User: The target is a DUF1330 domain-containing protein from Rhodobacterales, possibly just one domain of it, and the binder is a nanobody.

Target sequence: MSALMTSTIRVKDREKLQDYLRQVKALGAQYGAEMLFSGPAQGPIAGVQDHDLVVIVRFPTTEDIDALFGSEAYAPLLDLREAAADMVILKYQDAA

Starting nanobody: EVQLVESGGGLVQAGGSLRLSCVASGITDDNPMMAWYRQPPGNERDWVATILFDFTSYADSVKGRFTVSRDNAKNTLYLQMNSLEPEDTATYYCWDFLNDIWGQGTLVTVSS

The two are predicted to dock like this:
């Protein structure tokens, strides 16, 4: 059983976003993160979504996602994340 | 000032190959994300491929035939296009997501 993490990203500060992405990629690798998709959102078929970028990451479990975002190493990234972008980060348990 | 210049387009027979280049000027070398798009004649611009750090993603229509890569020393993004089909005929654009800039495009024409 695996888990998915999705993030939709509206950029506020492009340099800070680059910094955040580099650091969170390095950290996520320690929790088994595997990127499945990164690319632009092509707009909604239905509903409202105006974020620029979508990232989809697979983790071994939802507990690994929780551990990443609750880790001492992640904690200092919170201010950077908020300064860099507006993000909606969601987790899902993969039924497979 | 940041500019992107695509090159490498041209006329090619179906089944052939082309490699497109996108040279970036005036930007930092540590841009983590770039993409290729294409605009077929009379249609809207469609996503083709994205590179984020070392991770690549592809539209289903090109997966297995196209490969995106980059050379940070040359500030160049590449799109290797193999097994080209007439449906791949389009103007190809590179896009720097983090700076929100586009190149002017390079025309690829695939004849049957």
């Amino acid at each position: 059983m695996s888990a998915l993490m999705t993030s939709t990203i509206r950029v506020k500060d492009r340099e800070k976003l680059q910094d955040y992405l580099r650091q969170v990629k390095a950290l996520g690798a320690q929790y088994g993160a595997e990127m499945l998709f990164s690319g632009p959102a092509q707009g909604p078929i239905a509903g409202v979504q105006d974020h620029d970028l979508v990232v989809i990451v697979r983790f071994p479990t939802t507990e690994d996602i929780d551990a990443l975002f609750g880790s001492e190493a992640y904690a200092p990234l919170l201010d950077l994340r908020e300064a860099a972008a507006d993000m909606v980060i969601l987790k899902y348990q993969d039924a497979a | 000032e940041v500019q992107l210049v695509e090159s490498g387009g041209g006329l090619v027979q179906a089944g052939g190959s082309l490699r497109l280049s996108c040279v970036a000027s005036g930007i930092t070398d540590d841009n983590p994300m770039m993409a290729w798009y294409r605009q077929p004649p009379g249609n809207e611009r469609d996503w083709v491929a994205t590179i984020l750090f070392d991770f690549t993603s592809y539209a289903d229509s090109v997966k297995g035939r196209f490969t995106v890569s980059r050379d940070n020393a040359k500030n160049t993004l590449y799109l290797q296009m193999n097994s080209l089909e007439p449906e791949d005929t389009a103007t190809y654009y590179c896009w720097d997501f983090l700076n929100d800039i586009w190149g002017q495009g390079t025309l690829v024409t695939v004849s049957s």

Where is the site?

Advisor: With each chain numbered sequentially, not by an antibody scheme, the site spans a helical face of the target, from R14 to K25, and strand residues including V11, M35 to P40, and L53. The nanobody's CDR1 and CDR3 meet the helical face and nearby strands, while CDR2 lies mainly along the M35 to P40 strand, joined by framework W47. All structures and binding outcomes here are computed predictions, not experimental measurements.

User: Call the best design so far the baseline. Hypothetically, would F to V at position 55 with D to Y at position 100 make the nanobody bind worse or better?

Advisor: Worse, by prediction, so the baseline stays. Binder F55 covers target M35, L36 and F37, and binder D100 lies against target R14. The candidate cannot be placed reliably, leaving its contacts unknown. Less cover for the strand or the loss of an acid beside arginine could be responsible.

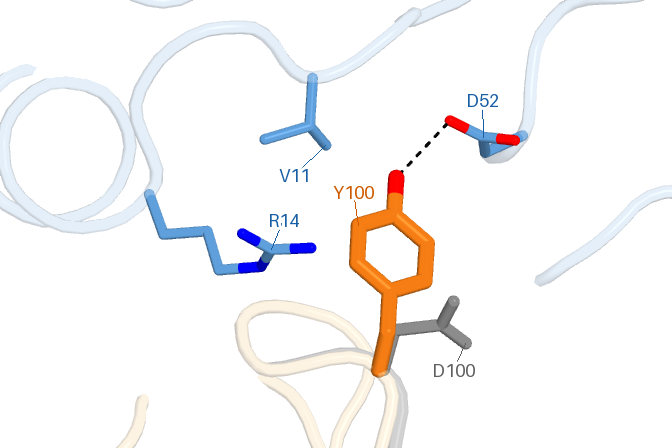
D to Y at position 100, with the old side chain gray, the new one orange, and target V11, R14 and D52 blue. In every panel, a dashed line is a polar contact in that particular model; the text goes by what most predictions agree on, which may be fewer bonds.

User: Estimate whether M to L at position 33 improves, impairs or maintains binding.

Advisor: It likely maintains predicted binding, and the baseline keeps methionine. Either side chain at this CDR1 position touches target L53, so one medium-sized hydrophobic residue seems able to stand in for the other.

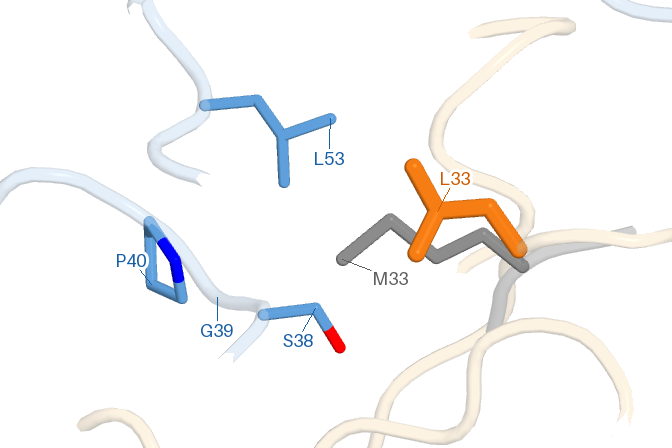
M to L at position 33, with target S38, G39, P40 and L53.

User: What follows from T to A at position 50 with S to A at position 57?

Advisor: Decline is predicted, so neither is kept. In CDR2, T50 rests against target S38 and G39, while S57 touches target F37 and hydrogen-bonds to the S38 backbone. No dependable arrangement emerges for the candidate. Alanine has no hydroxyl to make that bond, a plausible cost, though either swap could matter.

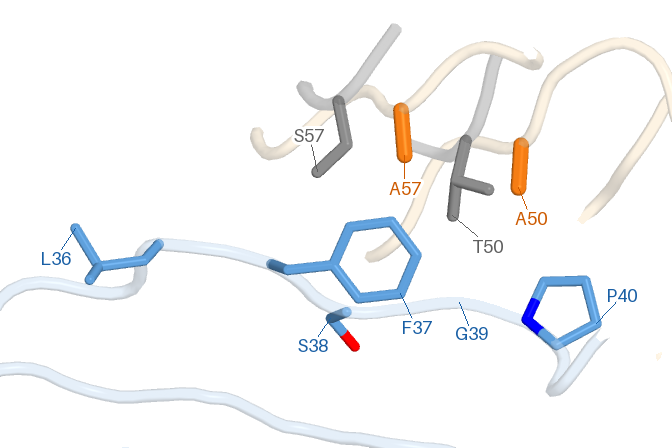
T to A at position 50 and S to A at position 57, with target L36 through P40.

User: Would F to W at position 55 make binding worse or better?

Advisor: Neither, in the prediction, and the baseline stands. Tryptophan keeps target M35 but trades L36 and F37 for K25. Binder D54 gains a salt bridge to target K25, while binder W47 loses target P40, so gains and losses may cancel.

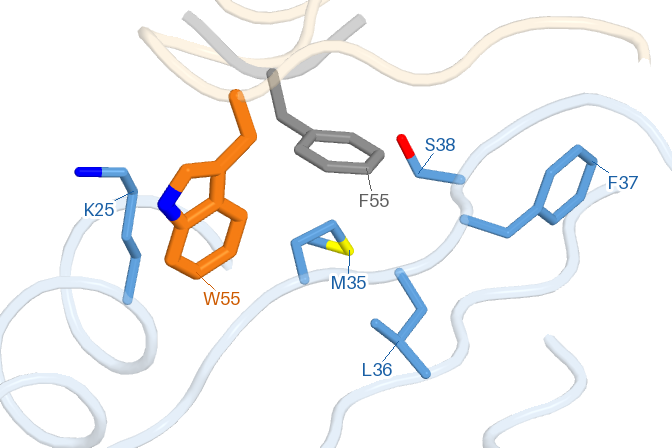
F to W at position 55, with target K25 and M35 through S38.

User: What is your estimate for T to L at position 28 with L to K at position 52?

Advisor: The pair likely impairs modelled binding and is dropped. T28 in CDR1 has no lasting target contact, whereas L52 in CDR2 sits against target M35 and S38. The candidate's placement is uncertain, but burying a charged lysine beside methionine is the more obvious suspect.

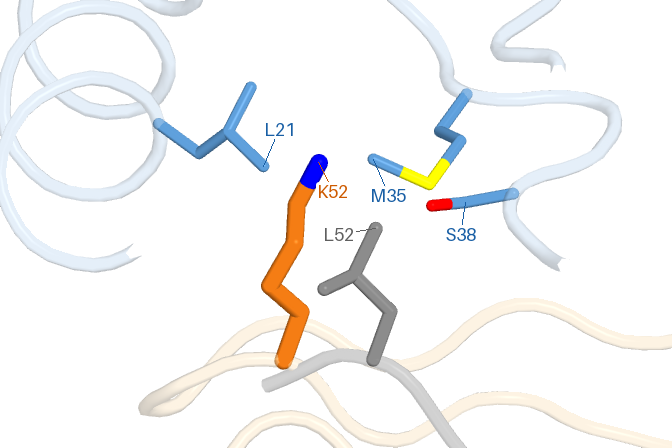
L to K at position 52, with target L21, M35 and S38.

User: Briefly describe the consequence of F to N at position 97 with D to Q at position 100.

Advisor: A large predicted decline, leaving the baseline unchanged. In CDR3, F97 contacts target V11, D52 and L53, and its backbone hydrogen-bonds to target R14, which binder D100 also touches. The candidate has no trustworthy placement. Losing the ring's hydrophobic surface, the negative charge, or both may explain the result.

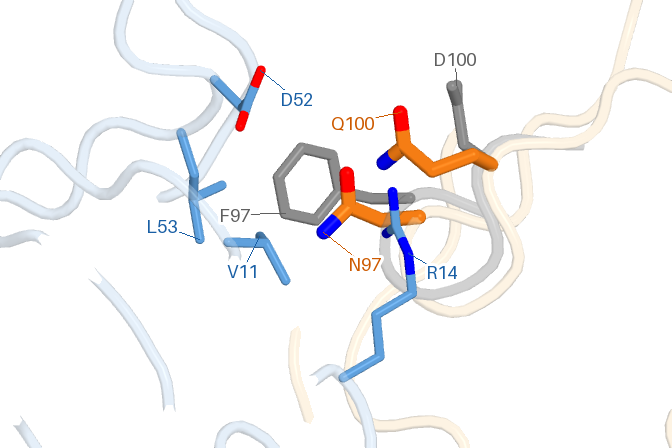
F to N at position 97 and D to Q at position 100, overlaid on the baseline's pose, with target V11, R14, D52 and L53.

User: Hypothetically, is binding worse or better with P to L at position 32?

Advisor: Better, as computed, and this becomes the baseline. Proline in CDR1 touches only target Q18, while leucine also reaches R22. Binder F97 adds contact with target R14 and Q18 too. Leucine's reach probably suits the carbon-rich stems of the helix's polar side chains, and removing proline may also free the loop.

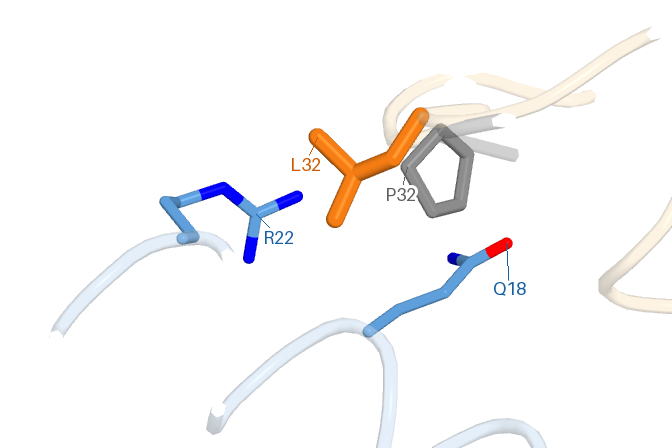
P to L at position 32, with target Q18 and R22.

User: Does D to S at position 30 with D to Y at position 100 improve, impair or maintain binding?

Advisor: It is expected to impair binding, so both aspartates stay. In this baseline, binder D30 forms a salt bridge with target R22, and binder D100 with target R14. The candidate's position is unresolved, but neutral replacements cannot pair with those positive charges, which may be the cost.

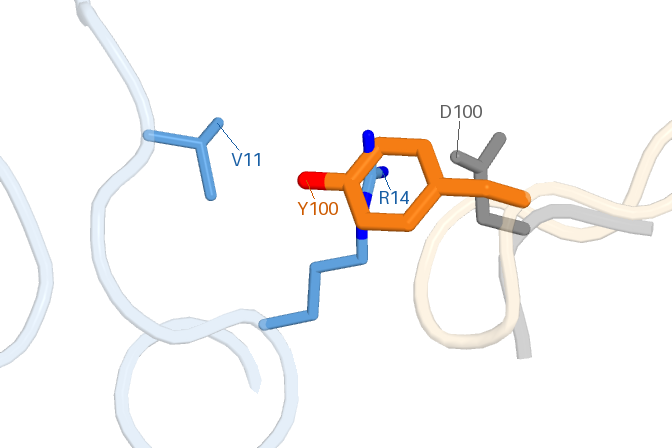
D to Y at position 100, overlaid on the baseline's pose, with target V11 and R14.

User: Sum up the effect of L to Y at position 52 with F to P at position 97.

Advisor: A steep predicted decline, and neither carries forward. Binder L52 meets target M35 and S38, while binder F97 now meets target V11, R14, L17 and Q18, with a backbone hydrogen bond to R14. There is no reliable model of the new contacts. Proline removes the aromatic ring and constrains the loop, and tyrosine might crowd the strand.

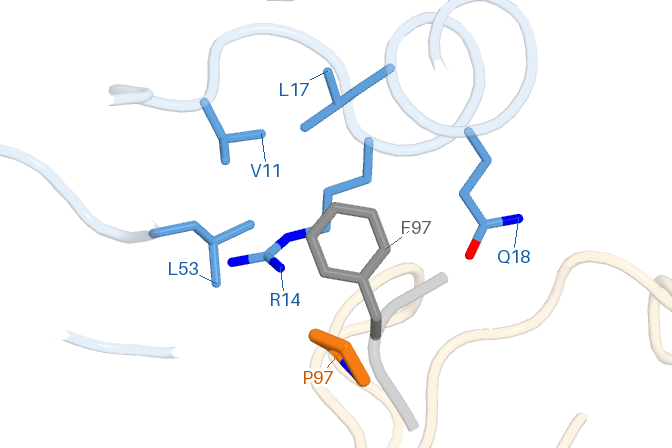
F to P at position 97, overlaid on the baseline's pose, with target V11, R14, L17, Q18 and L53.

User: Would L to V at position 98 be worse or better for binding?

Advisor: Worse, by prediction, so leucine stays. This CDR3 leucine spans target E15 and Q18, but valine reaches only Q18. Binder L32 also loses target R22, and binder F97 loses target Q18. The shorter side chain seems to loosen the fit along the helix.

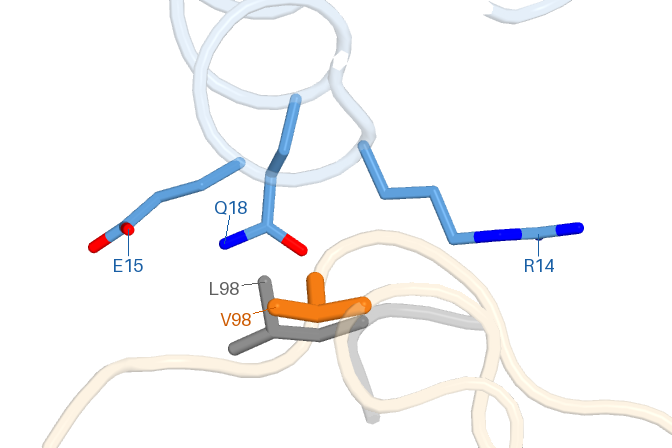
L to V at position 98, with target R14, E15 and Q18.

User: Estimate the effect of T to F at position 50 with F to S at position 55.

Advisor: This likely improves predicted binding, and both swaps enter the baseline. Binder T50 only grazes target S38, G39 and P40, whereas phenylalanine lies against them and reaches target L53. Binder S55 keeps target M35 but gives up L36 and F37, and binder M33 shifts from target L53 to L21. Glycine leaves room over a strand, and a ring filling that space plausibly outweighs the lost contacts.

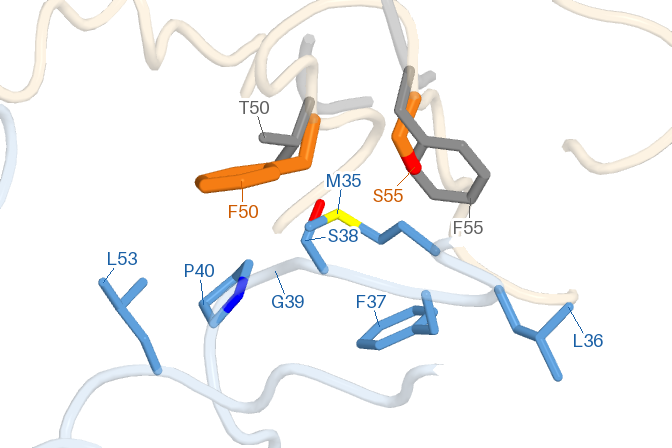
T to F at position 50 and F to S at position 55, with target M35 through P40 and L53.

User: What comes of M to I at position 33 with S to Y at position 55?

Advisor: Improvement, as modelled, making this the baseline. Where serine touches only target M35, tyrosine also covers L36 and F37 and hydrogen-bonds to the L36 backbone. Binder M33 contacts target Q18 and L21, while I33 merely brushes those and target L53. Binder L52 loses target S38. Tyrosine looks the likelier contributor, though it is not tested alone.

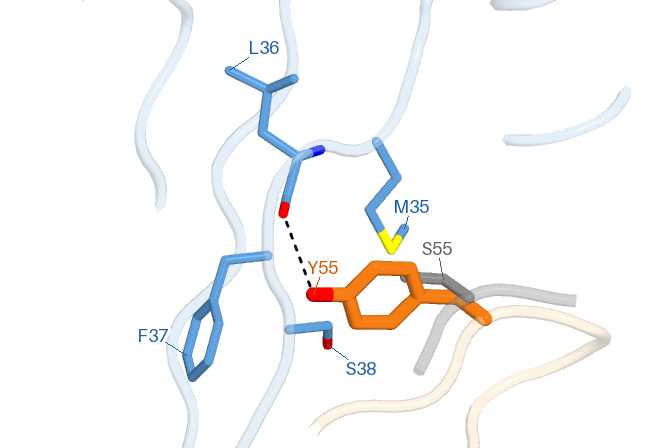
S to Y at position 55, with target M35, L36, F37 and S38.

User: Hypothetically, would L to P at position 32 with Y to F at position 55 make binding worse or better?

Advisor: Neither, by prediction, so the baseline holds. Proline keeps contact with target Q18 but loses R22 and the backbone hydrogen bond to Q18. Phenylalanine loses the bond to target L36 but extends its contacts to S38, and binder I33 settles against target Q18. Since leucine alone is favored earlier, compensation is possible, but the contacts do not fully explain the tie.

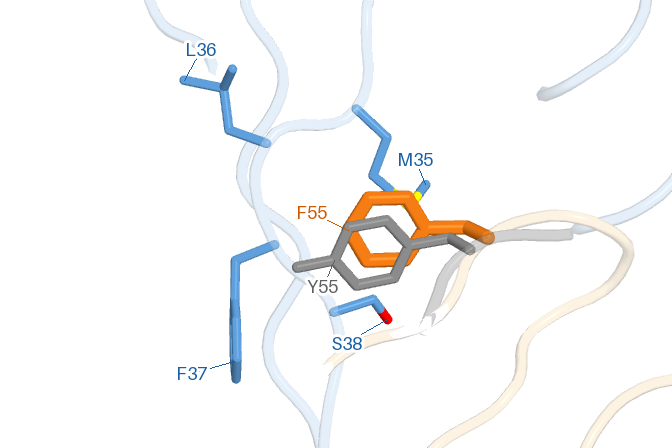
Y to F at position 55, with target M35, L36, F37 and S38.

User: Does L to N at position 32 with D to W at position 100 improve, impair or maintain binding?

Advisor: It is predicted to impair binding severely and is set aside. Asparagine only skims target Q18 and R22, without leucine's backbone hydrogen bond. Tryptophan still touches target R14 but cannot form the salt bridge. Binder F97 loses its bond to R14 and its contact with Q18, and binder F53 loses target K25. Gains elsewhere, including a salt bridge from binder D54 to K25, apparently cannot offset the poorer fit on the helix.

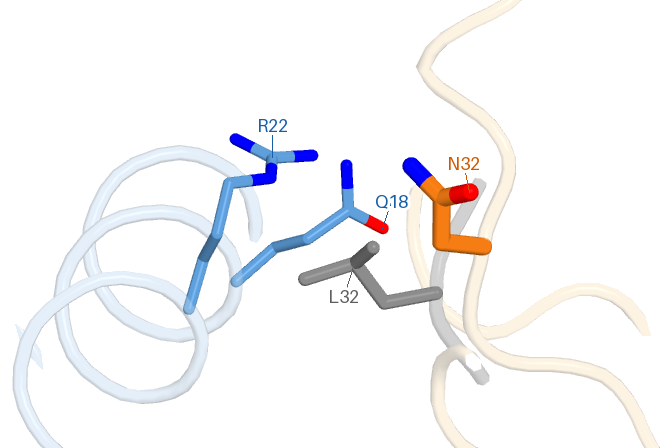
L to N at position 32, with target Q18 and R22.

User: Describe the binding consequence of T to K at position 28.

Advisor: None to speak of is predicted, and threonine stays. Neither side chain makes steady contact with the target, which probably explains why the added charge matters so little.

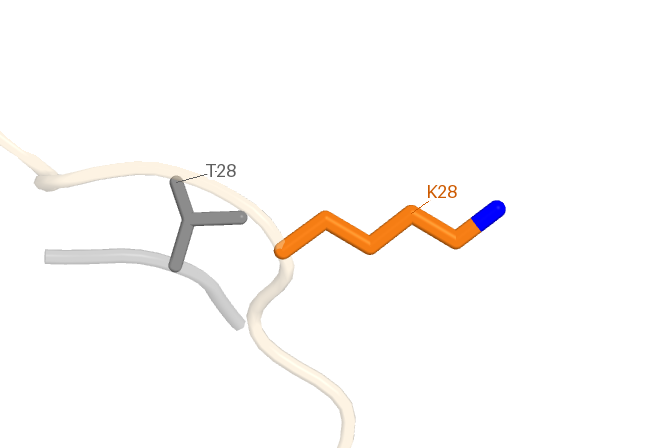
T to K at position 28, with no target residue near enough to draw.

User: Is binding worse or better with I to L at position 33 and F to T at position 50?

Advisor: Far worse, as computed, so the baseline remains. Leucine makes fuller contact with target L53 than isoleucine does, but threonine loses L53 and hardly reaches target S38, G39 and P40. Binder L52 regains target S38, while binder L32 loses its hydrogen bond to target Q18. Leucine at position 33 is tolerated in the starting design, so the missing ring is the likelier cause.

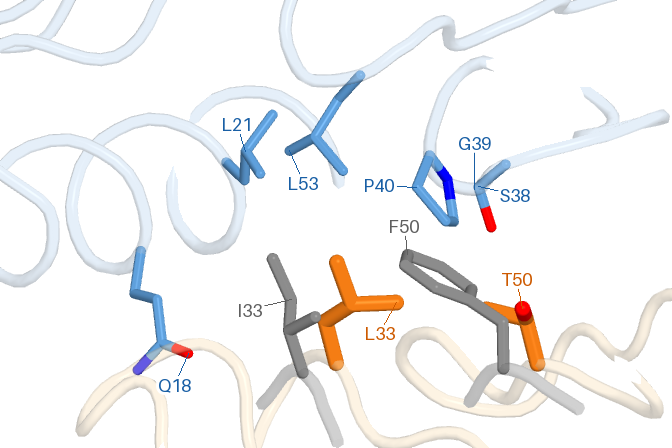
I to L at position 33 and F to T at position 50, with target Q18, L21, S38 through P40, and L53.

User: Estimate the effect of F to T at position 50 with L to F at position 52.

Advisor: It likely impairs modelled binding greatly, and neither swap is kept. Binder F52 adds target L21 and S38 to leucine's contact with M35, but T50 only grazes target S38 and P40. Binder W47 loses target P40, and binder F97 trades target Q18 for L53. A ring at position 52 apparently cannot replace one at position 50.

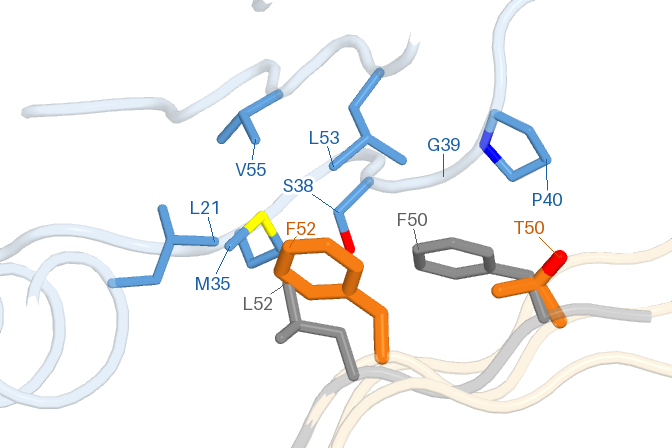
F to T at position 50 and L to F at position 52, with target L21, M35, S38 through P40, and L53.

User: What is the consequence of N to M at position 31?

Advisor: None of note is expected, so asparagine stays. It lightly touches target Q18 from CDR1, and methionine finds no steady partner. Binder L32 loses its hydrogen bond to Q18, and binder F97 and L98 lose contact with it. Meanwhile binder I33 gains Q18, and binder Y55 bonds to the target's S38 backbone. These shifts may balance out.

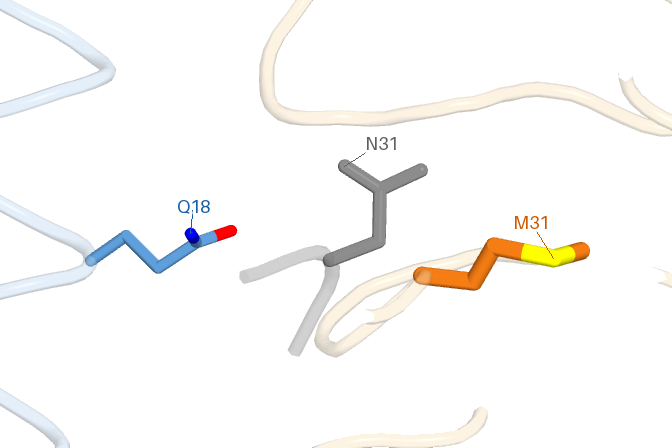
N to M at position 31, with target Q18.

User: Which design is best overall?

Advisor: The current baseline, carrying P to L at position 32, M to I at position 33, T to F at position 50 and F to Y at position 55. It is predicted to bind far better than the starting nanobody, with a confidently modelled interface.

Its sequence: EVQLVESGGGLVQAGGSLRLSCVASGITDDNLIMAWYRQPPGNERDWVAFILFDYTSYADSVKGRFTVSRDNAKNTLYLQMNSLEPEDTATYYCWDFLNDIWGQGTLVTVSS

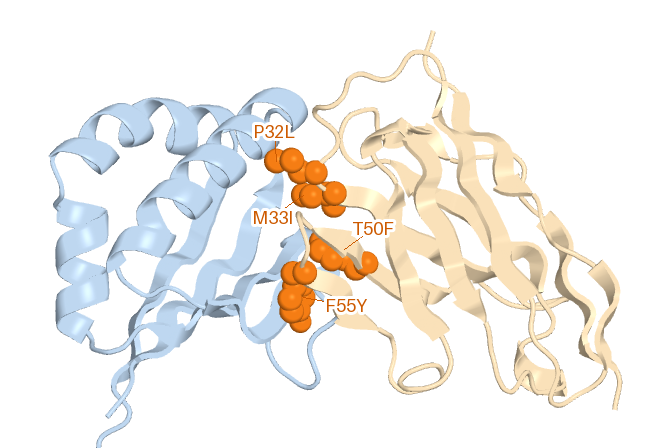
The whole final complex, with the target pale blue, the binder pale orange, and side chains that differ from the start as orange spheres.

User: What does this target want from a binder?

Advisor: Along the strands, the predictions favor aromatic cover: binder F50 over target S38 to P40 and L53, and tyrosine or phenylalanine at position 55 over target M35 to F37. Binder W47, L52 and the hydrogen-bonding S57 complete that patch.

On the helical face, they favor leucines at binder positions 32 and 98 around target Q18, the ring of binder F97 near target V11 and L17, and acidic binder D100 beside target R14. Binder F53 covers target L21, R22 and K25, though no candidate varies it. Single swaps at binder positions 28, 31 and 33 make little predicted difference.

The predictions disfavor shortening binder L98 and, on the less direct evidence of paired swaps, removing the ring at position 50 or 97, replacing the acid at 100, or putting a charged or bulkier side chain at 52.